# A minibinder at the surface of an Actinomycetes acylphosphatase

## The starting interface

The starting design is a helical minibinder of 87 residues that rests against an acylphosphatase from Actinomycetes through helix 3, helix 4 and the loop preceding helix 3. Every structure and outcome described here is computed rather than measured.

Target sequence: MSDTEPADLAASPVRLTAWVHGHVQGVGFRWATRTKALDFGLVGFASNYPDGRVLVVAEGREDATDALLAWLRSGDTPGRVDTVVDSVTGPRGGYDGFDTR

Starting binder sequence: SEEEKERRRKELQKAFEEYKKKLEEAKKKNPLFSEATYKVLKGLLEAIKRIMGVDFDPEDIIQDNKQKTVSEVIENAKGNVNWLLRQ

Backbone model:
């Protein structure tokens, strides 16, 4: 019933950009992030940075990016996430799946 | 089934303890990431894939660990296994 109402009318795709701080490299974090993102129907990538952060970029439905962000903050990730600094913007496009870089 | 999941968890815990011992022996020889450490870590990651049915590429995880000490490799592997045990 309510399932038909908001998804089509409200849904413009969004781009989540999340800088993930913590013990998140070498623990399977990017793979787990890819797995979750694909389960949520998101495309984009997760990338290690030399300073120990992981950059997560995810594009798709706003509710799916919200779910991914909630998971990143949930304590239910590989390793340990201390802080996530995020922003949401319009999508750039050009992603086919979810990559680990 | 829940019984099968518990069997897989016990198998993963046992495999981790066996490979942890091998990483500790590698650490005694060389506290830095070495060929011996590479071989043991790859064996562990392949065992994880087989036991849990997951599709990560072991070489991606190994690459993330090449600049780490063996102590750090052990802790990183523990973090991965602990997360998988919670799933």
């Amino acid at each position: 019933m309510s399932d038909t109402e908001p998804a089509d009318l409200a849904a413009s795709p969004v781009r989540l950009t999340a800088w993930v701080h913590g013990h998140v490299q070498g623990v399977g974090f990017r793979w787990a992030t890819r797995t979750k993102a694909l389960d949520f129907g998101l495309v984009g990538f997760a990338s290690n940075y030399p300073d120990g952060r992981v950059l997560v970029v995810a594009e798709g439905r706003e509710d799916a990016t919200d779910a991914l962000l909630a998971w990143l903050r949930s304590g239910d990730t590989p390793g340990r996430v201390d802080t996530v600094v995020d922003s949401v913007t319009g999508p750039r496009g050009g992603y086919d799946g979810f990559d680990t870089r | 089934s829940e019984e099968e999941k518990e069997r897989r968890r016990k198998e993963l815990q046992k495999a981790f303890e066996e490979y942890k011992k091998k990483l500790e022996e590698a650490k005694k020889k060389n506290p830095l990431f070495s060929e011996a450490t590479y071989k043991v870590l790859k064996g562990l990651l392949e065992a994880i894939k087989r036991i849990m049915g997951v599709d990560f590429d072991p070489e991606d995880i190994i690459q993330d660990n090449k600049q780490k000490t063996v102590s750090e490799v052990i802790e990183n592997a523990k973090g991965n296994v602990n997360w998988l045990l919670r799933q």

In the binder's loop, V54 and F56 lie against target W31, and D55 hydrogen-bonds to it. On helix 3, D64 touches target G26, forms a salt bridge with target R30 and hydrogen-bonds to target N48, while N65 bonds to the backbone of target G26.

On helix 4, N76 hydrogen-bonds to target H23 and covers target G26 and V27. N80 meets target V27, and L84 meets target W31. W83 lies among target W31, A32, T77 and P78 and bonds to the backbone of target D76. R86 forms a salt bridge with target D76 and a hydrogen bond to the backbone of target T77.

Each step mutates the best design so far, called the reference, and is compared with it. Residues belong to the binder unless marked as the target's.

## Polar contacts and the binder loop

Step 1 combines D to N at position 64 with N to Q at position 76, and the variant ranks far lower. It cannot be placed reliably on the target, so its contacts are unknown. Both mutations look conservative, but asparagine lacks the charge that pairs with target R30, and glutamine lengthens the side chain that reaches target H23. Either could be responsible.

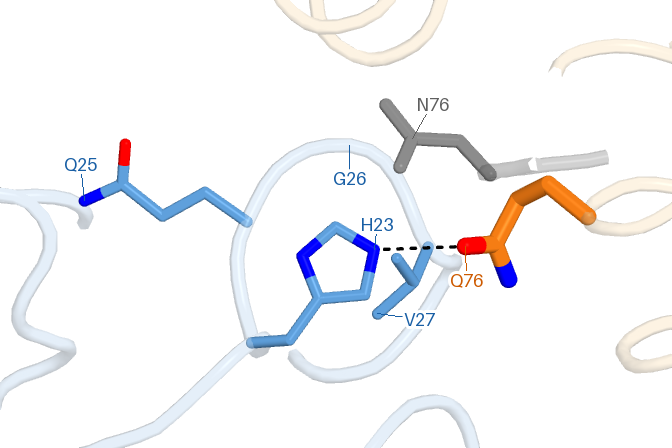
N to Q at position 76 beside target H23, G26 and V27, with the old side chain gray, the new one orange and target residues blue. Dashes in these pictures mark polar contacts in a single prediction; the text follows the consensus of the predictions, so the two can differ.

Step 2 introduces D to T at position 64, N to T at position 65 and N to H at position 76. The set is computed to be strongly unfavorable, and no dependable binding mode emerges. Threonine is neutral and branches close to the backbone, so it may be unable to reproduce the bonds to target R30, N48 and G26. Histidine also puts a ring where a small amide meets target H23.

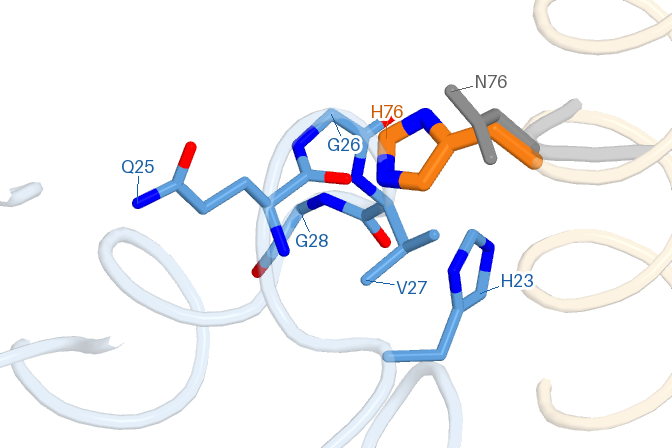
N to H at position 76, overlaid on the reference pose, near target H23, G26 and V27.

In step 3, F to Y at position 56, N to S at position 65 and R to N at position 86 together rank far lower. The model leaves the binder's placement uncertain. Plausible costs include an added hydroxyl beside target W31, a shorter reach toward target G26 and loss of the positive charge facing target D76, but their shares cannot be separated.

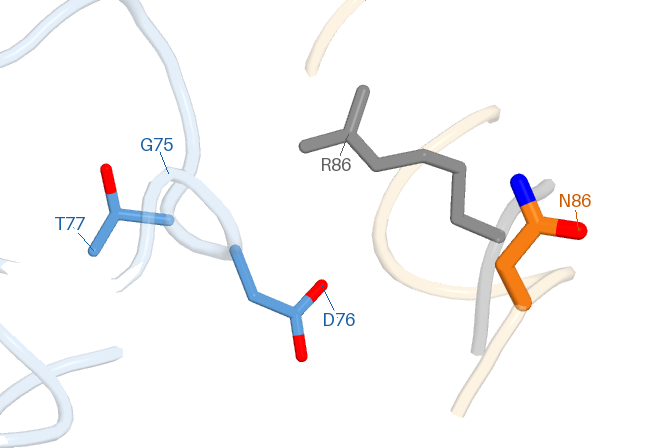
R to N at position 86 with target G75, D76 and T77.

Step 4, Q to H at position 87, ranks lower. The terminal glutamine only grazes target D76, whereas histidine hydrogen-bonds to it, and D64 gains a bond to the backbone of target G26. These gains do not explain the result, and they show that added hydrogen bonds need not improve a design.

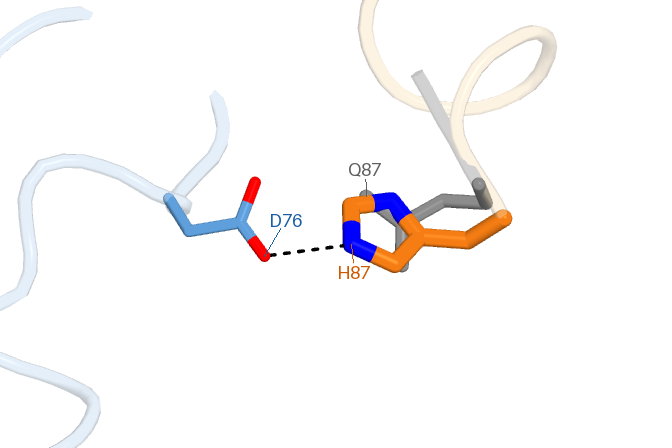
Q to H at position 87 next to target D76.

Step 5 changes F to R at position 56 and is computed to be unfavorable. Arginine still lies against target W31, but neighboring D55 loses its hydrogen bond to that residue. A flexible, charged chain may support this part of the loop less well than a phenyl ring does.

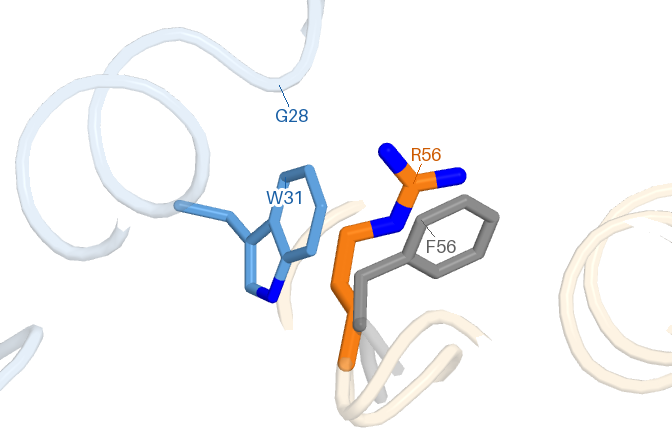
F to R at position 56 with target G28 and W31.

Step 6 alters helix 3 with D to L at position 60, I to V at position 61 and D to K at position 64. The design ranks far lower and has no trustworthy docked arrangement. In the reference, D60 and I61 make only marginal contact. The charge reversal is therefore the likeliest cause, since lysine would face the positive target R30, although it is not tested alone.

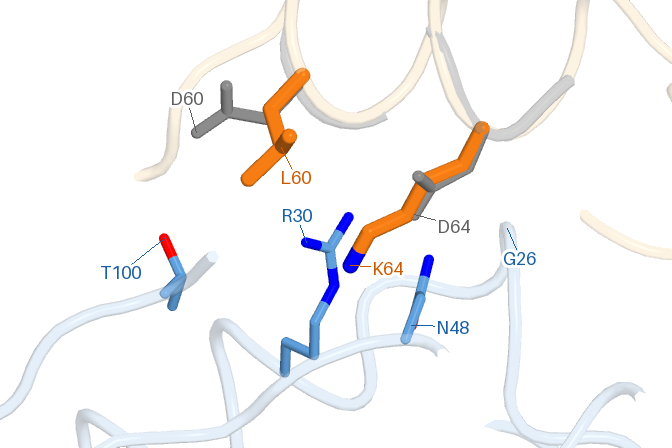
D to K at position 64 and D to L at position 60, overlaid on the reference pose, with target G26, R30, N48 and T100.

Step 7 pairs D to I at position 55 with N to T at position 80, which ranks lower. I55 hydrogen-bonds to target W31 through its own backbone, and T80 exchanges packing against target V27 for a bond to that residue's backbone. Losing the loop carboxylate or the helix 4 packing may outweigh these interactions. The starting design remains the reference.

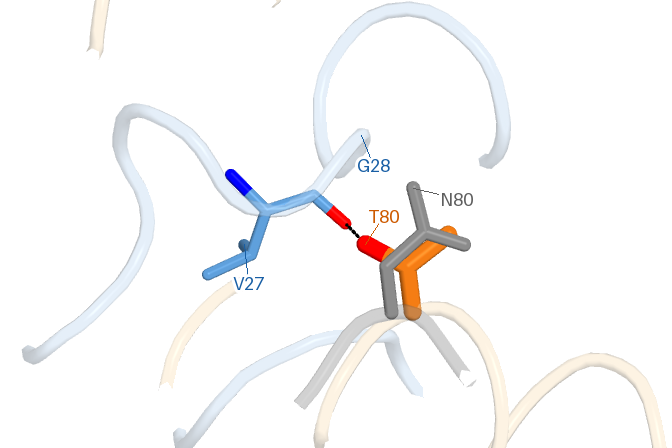
N to T at position 80 beside target V27 and G28.

## Helix 4 and the neighboring surfaces

Step 8, W to Y at position 83, ranks higher and becomes the reference. Tyrosine gives up tryptophan's contact with target W31 and its bond to the backbone of target D76, settling against target A32, D76, T77 and P78. Elsewhere, I61 now meets target G28, and N80 bonds to the backbone of target V27. The smaller aromatic ring may let both helices seat more closely while still filling the site.

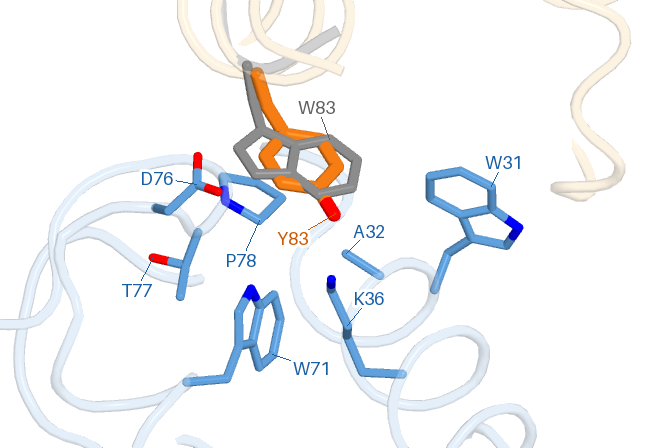
W to Y at position 83 among target W31, A32, D76, T77 and P78.

Step 9 makes D to V at position 55 and N to Q at position 65, a pair computed to be strongly unfavorable. No reliable complex is obtained. In the current reference, D55 both bonds to target W31 and forms a salt bridge with target R34, roles that a valine side chain cannot fill. Glutamine may also overreach the backbone of target G26.

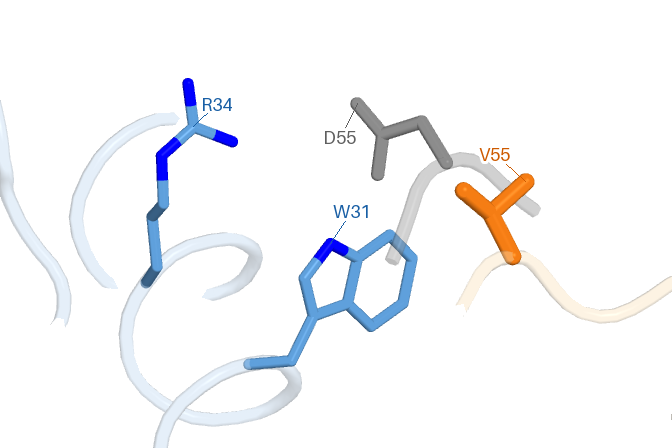
D to V at position 55 with target W31 and R34.

With I to T at position 61 and Y to Q at position 83, step 10 ranks far lower. The binder's position is unresolved. Both mutations replace packing surfaces with smaller, more polar groups, which probably suit target G28 and the patch around target A32 and P78 less well.

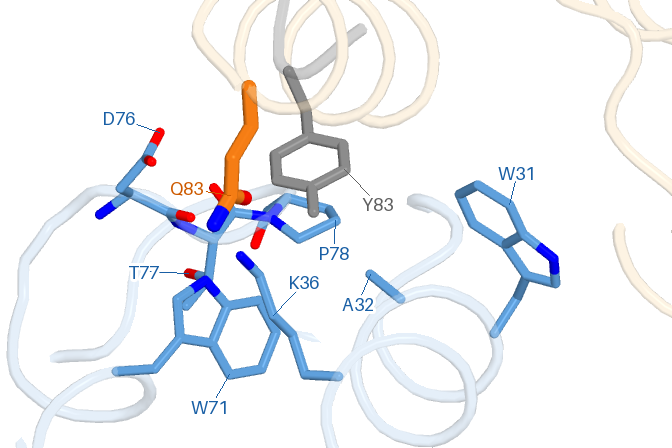
Y to Q at position 83, overlaid on the reference pose, near target A32, D76, T77 and P78.

Step 11, Q to E at position 63, leaves the ranking essentially unchanged and is not retained. Neither residue at this helix 3 position keeps in contact with the target, consistent with the added charge having little effect.

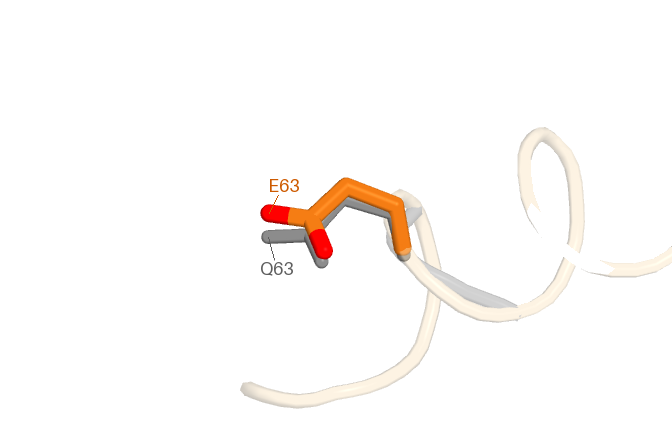
Q to E at position 63, with no target residue near enough to show.

Step 12 brings together L to K at position 32, G to L at position 79 and N to D at position 82. The combination is computed to be favorable, and all three are carried forward. On helix 4, the binder's G79 only brushes target P78 and G79, whereas leucine rests against target V27 and G79. Positions 32 and 82 make no persistent contact before or after.

The gain comes despite the loss of I61 packing against target G28 and of the N80 bond to target V27. Leucine is a plausible source, since it adds nonpolar surface and generally favors a helix more than glycine does, but no variant isolates it.

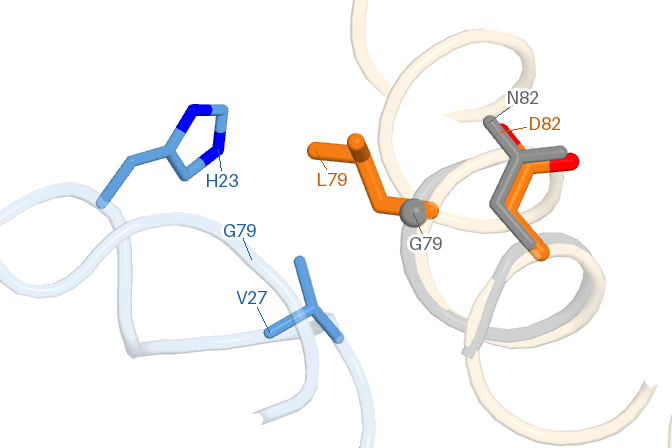
G to L at position 79 and N to D at position 82 with target H23, V27 and G79.

Step 13 applies D to E at position 55, I to V at position 61 and L to I at position 84, and ranks lower. E55 retains only a faint contact with target W31 and no salt bridge to target R34. I84 and V54 both lose their packing against target W31, although D60 gains a hydrogen bond to it, and position 61 stays peripheral. Each mutation preserves chemical class, suggesting that length and branching matter around this tryptophan.

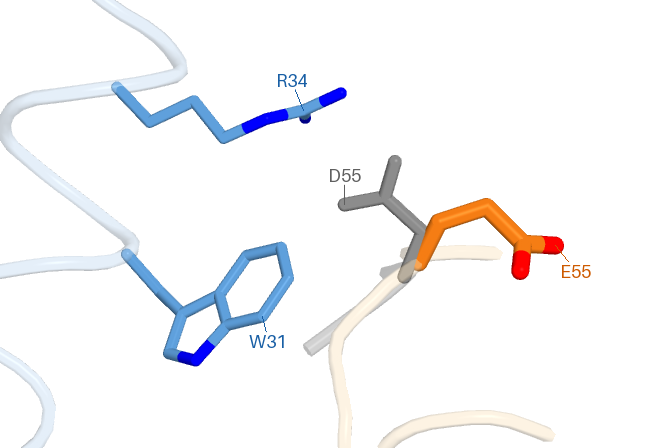
D to E at position 55 beside target W31 and R34.

Step 14 combines K to E at position 27 with N to F at position 80. The variant ranks higher, and both mutations enter the reference. Where asparagine meets only target V27, phenylalanine spreads across target V27, G28 and W31, and I61 regains its contact with target G28. A broad nonpolar ring suits this surface of valine, glycine and tryptophan. It is the likelier contributor, since position 27 on helix 1 has no lasting target contact, though the mutations are not separated.

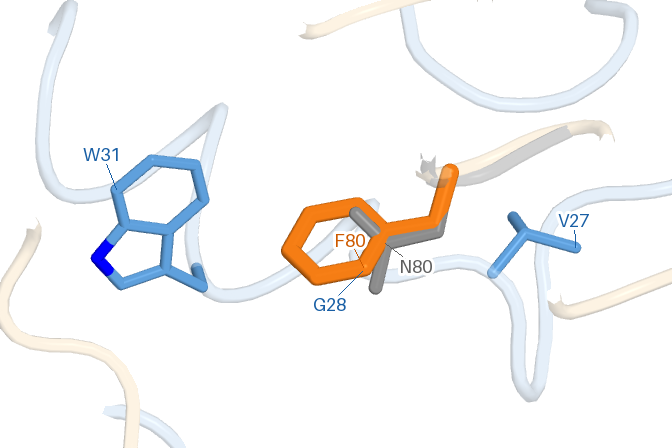
N to F at position 80 with target V27, G28 and W31.

Step 15 comprises Q to E at position 63, Q to K at position 67 and K to E at position 78. It ranks about level with the reference and is not adopted. None of these positions, in helix 3, the following loop and helix 4, engages the target steadily in either design, which may explain the tolerance for altered charge.

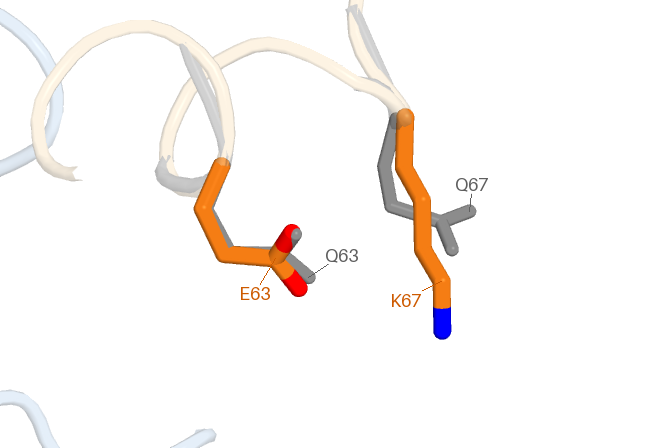
Q to E at position 63 and Q to K at position 67, with no target residue within drawing range.

## Contacts around target P78, G26 and W31

Step 16, Y to L at position 83, is computed to be strongly unfavorable. Leucine keeps the contact with target P78 but loses those with target A32, D76 and T77. The salt bridge from R86 to target D76 also disappears. The aromatic ring thus appears both to cover the site and to help position the end of helix 4.

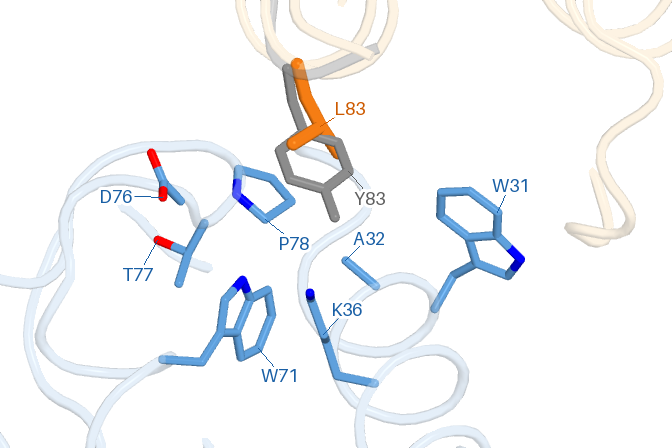
Y to L at position 83 near target A32, D76, T77 and P78.

In step 17, Y to I at position 83 ranks lower. Isoleucine reaches target D76, T77 and P78 but not target A32, and R86 moves its hydrogen bond from the backbone of target T77 to that of target G75. The penalty is milder than with leucine, plausibly because more of the tyrosine's footprint survives.

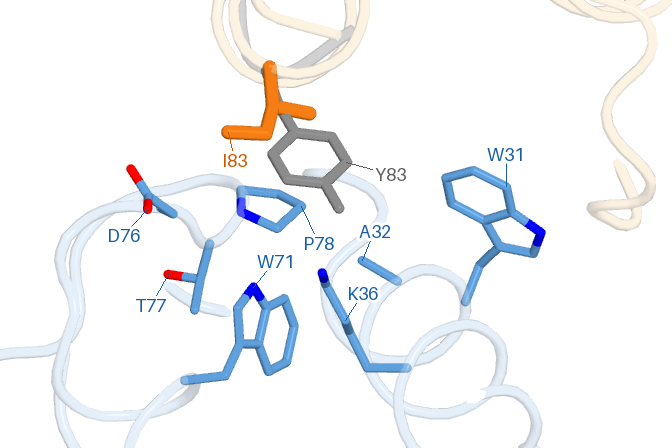
Y to I at position 83 near target A32, D76, T77 and P78.

Step 18 joins N to Y at position 65 with Q to H at position 87, and the result ranks far lower. Y65 keeps the bond to the backbone of target G26 and adds packing there. H87 bonds to target D76, and the D60 backbone bonds to target R30. However, I61 parts from target G28, and L79 from target G79. The bulky tyrosine may disturb the seating of the helices, but H87 is already unfavorable alone in step 4 and may share the cost.

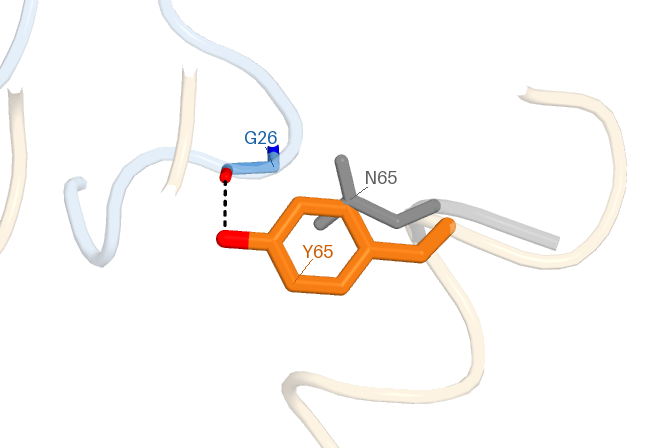
N to Y at position 65 beside target G26.

Step 19 changes D to L at position 55 and is computed to be strongly unfavorable. Leucine makes no sustained target contact, the hydrogen bond to target W31 and salt bridge to target R34 vanish, and the binder shifts on the target. This single mutation points to a role for the short carboxylate in anchoring the loop. The variants containing isoleucine, valine or glutamate here agree with that reading, although each carries other mutations.

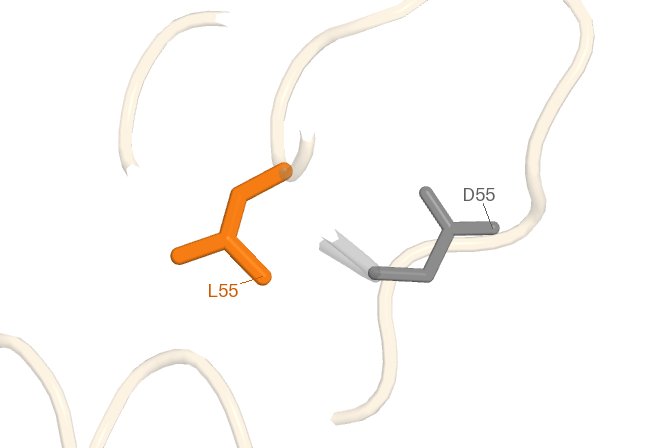
D to L at position 55, with the earlier binder overlaid on the new pose and no target residue close enough to show.

## The assembled interface

The best design overall is the reference from step 14, which ranks far higher than the start and has a confidently predicted interface. It carries K to E at position 27, L to K at position 32, G to L at position 79, N to F at position 80, N to D at position 82 and W to Y at position 83.

Final binder sequence: SEEEKERRRKELQKAFEEYKKKLEEAEKKNPKFSEATYKVLKGLLEAIKRIMGVDFDPEDIIQDNKQKTVSEVIENAKLFVDYLLRQ

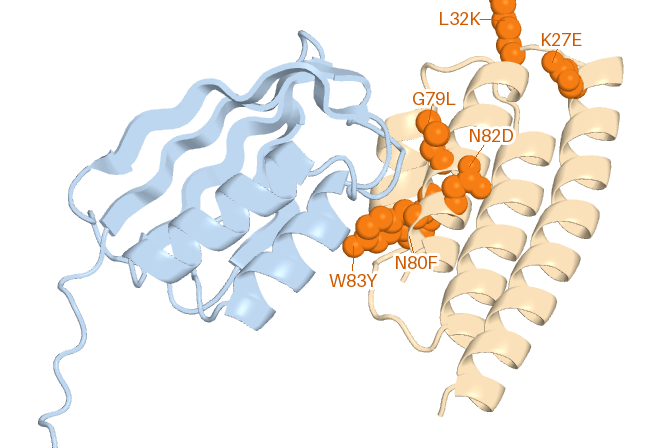
The whole final complex, with the target pale blue, the binder pale orange and side chains that differ from the start as orange spheres.

The predictions favor a nonpolar and aromatic face on helix 4. L79 lies against target H23, V27 and G79, F80 spans target V27, G28 and W31, and L84 joins V54 and F56 around target W31. At position 83, tyrosine is preferred to tryptophan, leucine or isoleucine for the site formed by target A32, D76, T77 and P78.

Around that face, the predictions favor retaining the original polar partners. These are aspartate at positions 55 and 64 opposite target R34 and R30, asparagine at positions 65 and 76 for target G26 and H23, and arginine at position 86 opposite target D76. Apart from position 55, that evidence comes from combined mutations.

Charge changes at the noncontacting positions 63, 67 and 78 make little computed difference. The predictions argue against removing the interface carboxylates, replacing the aromatic rings at positions 56 and 83 with charged or aliphatic chains, placing histidine at position 87, or assuming that a chemically similar residue will preserve the fit around target G26 and W31.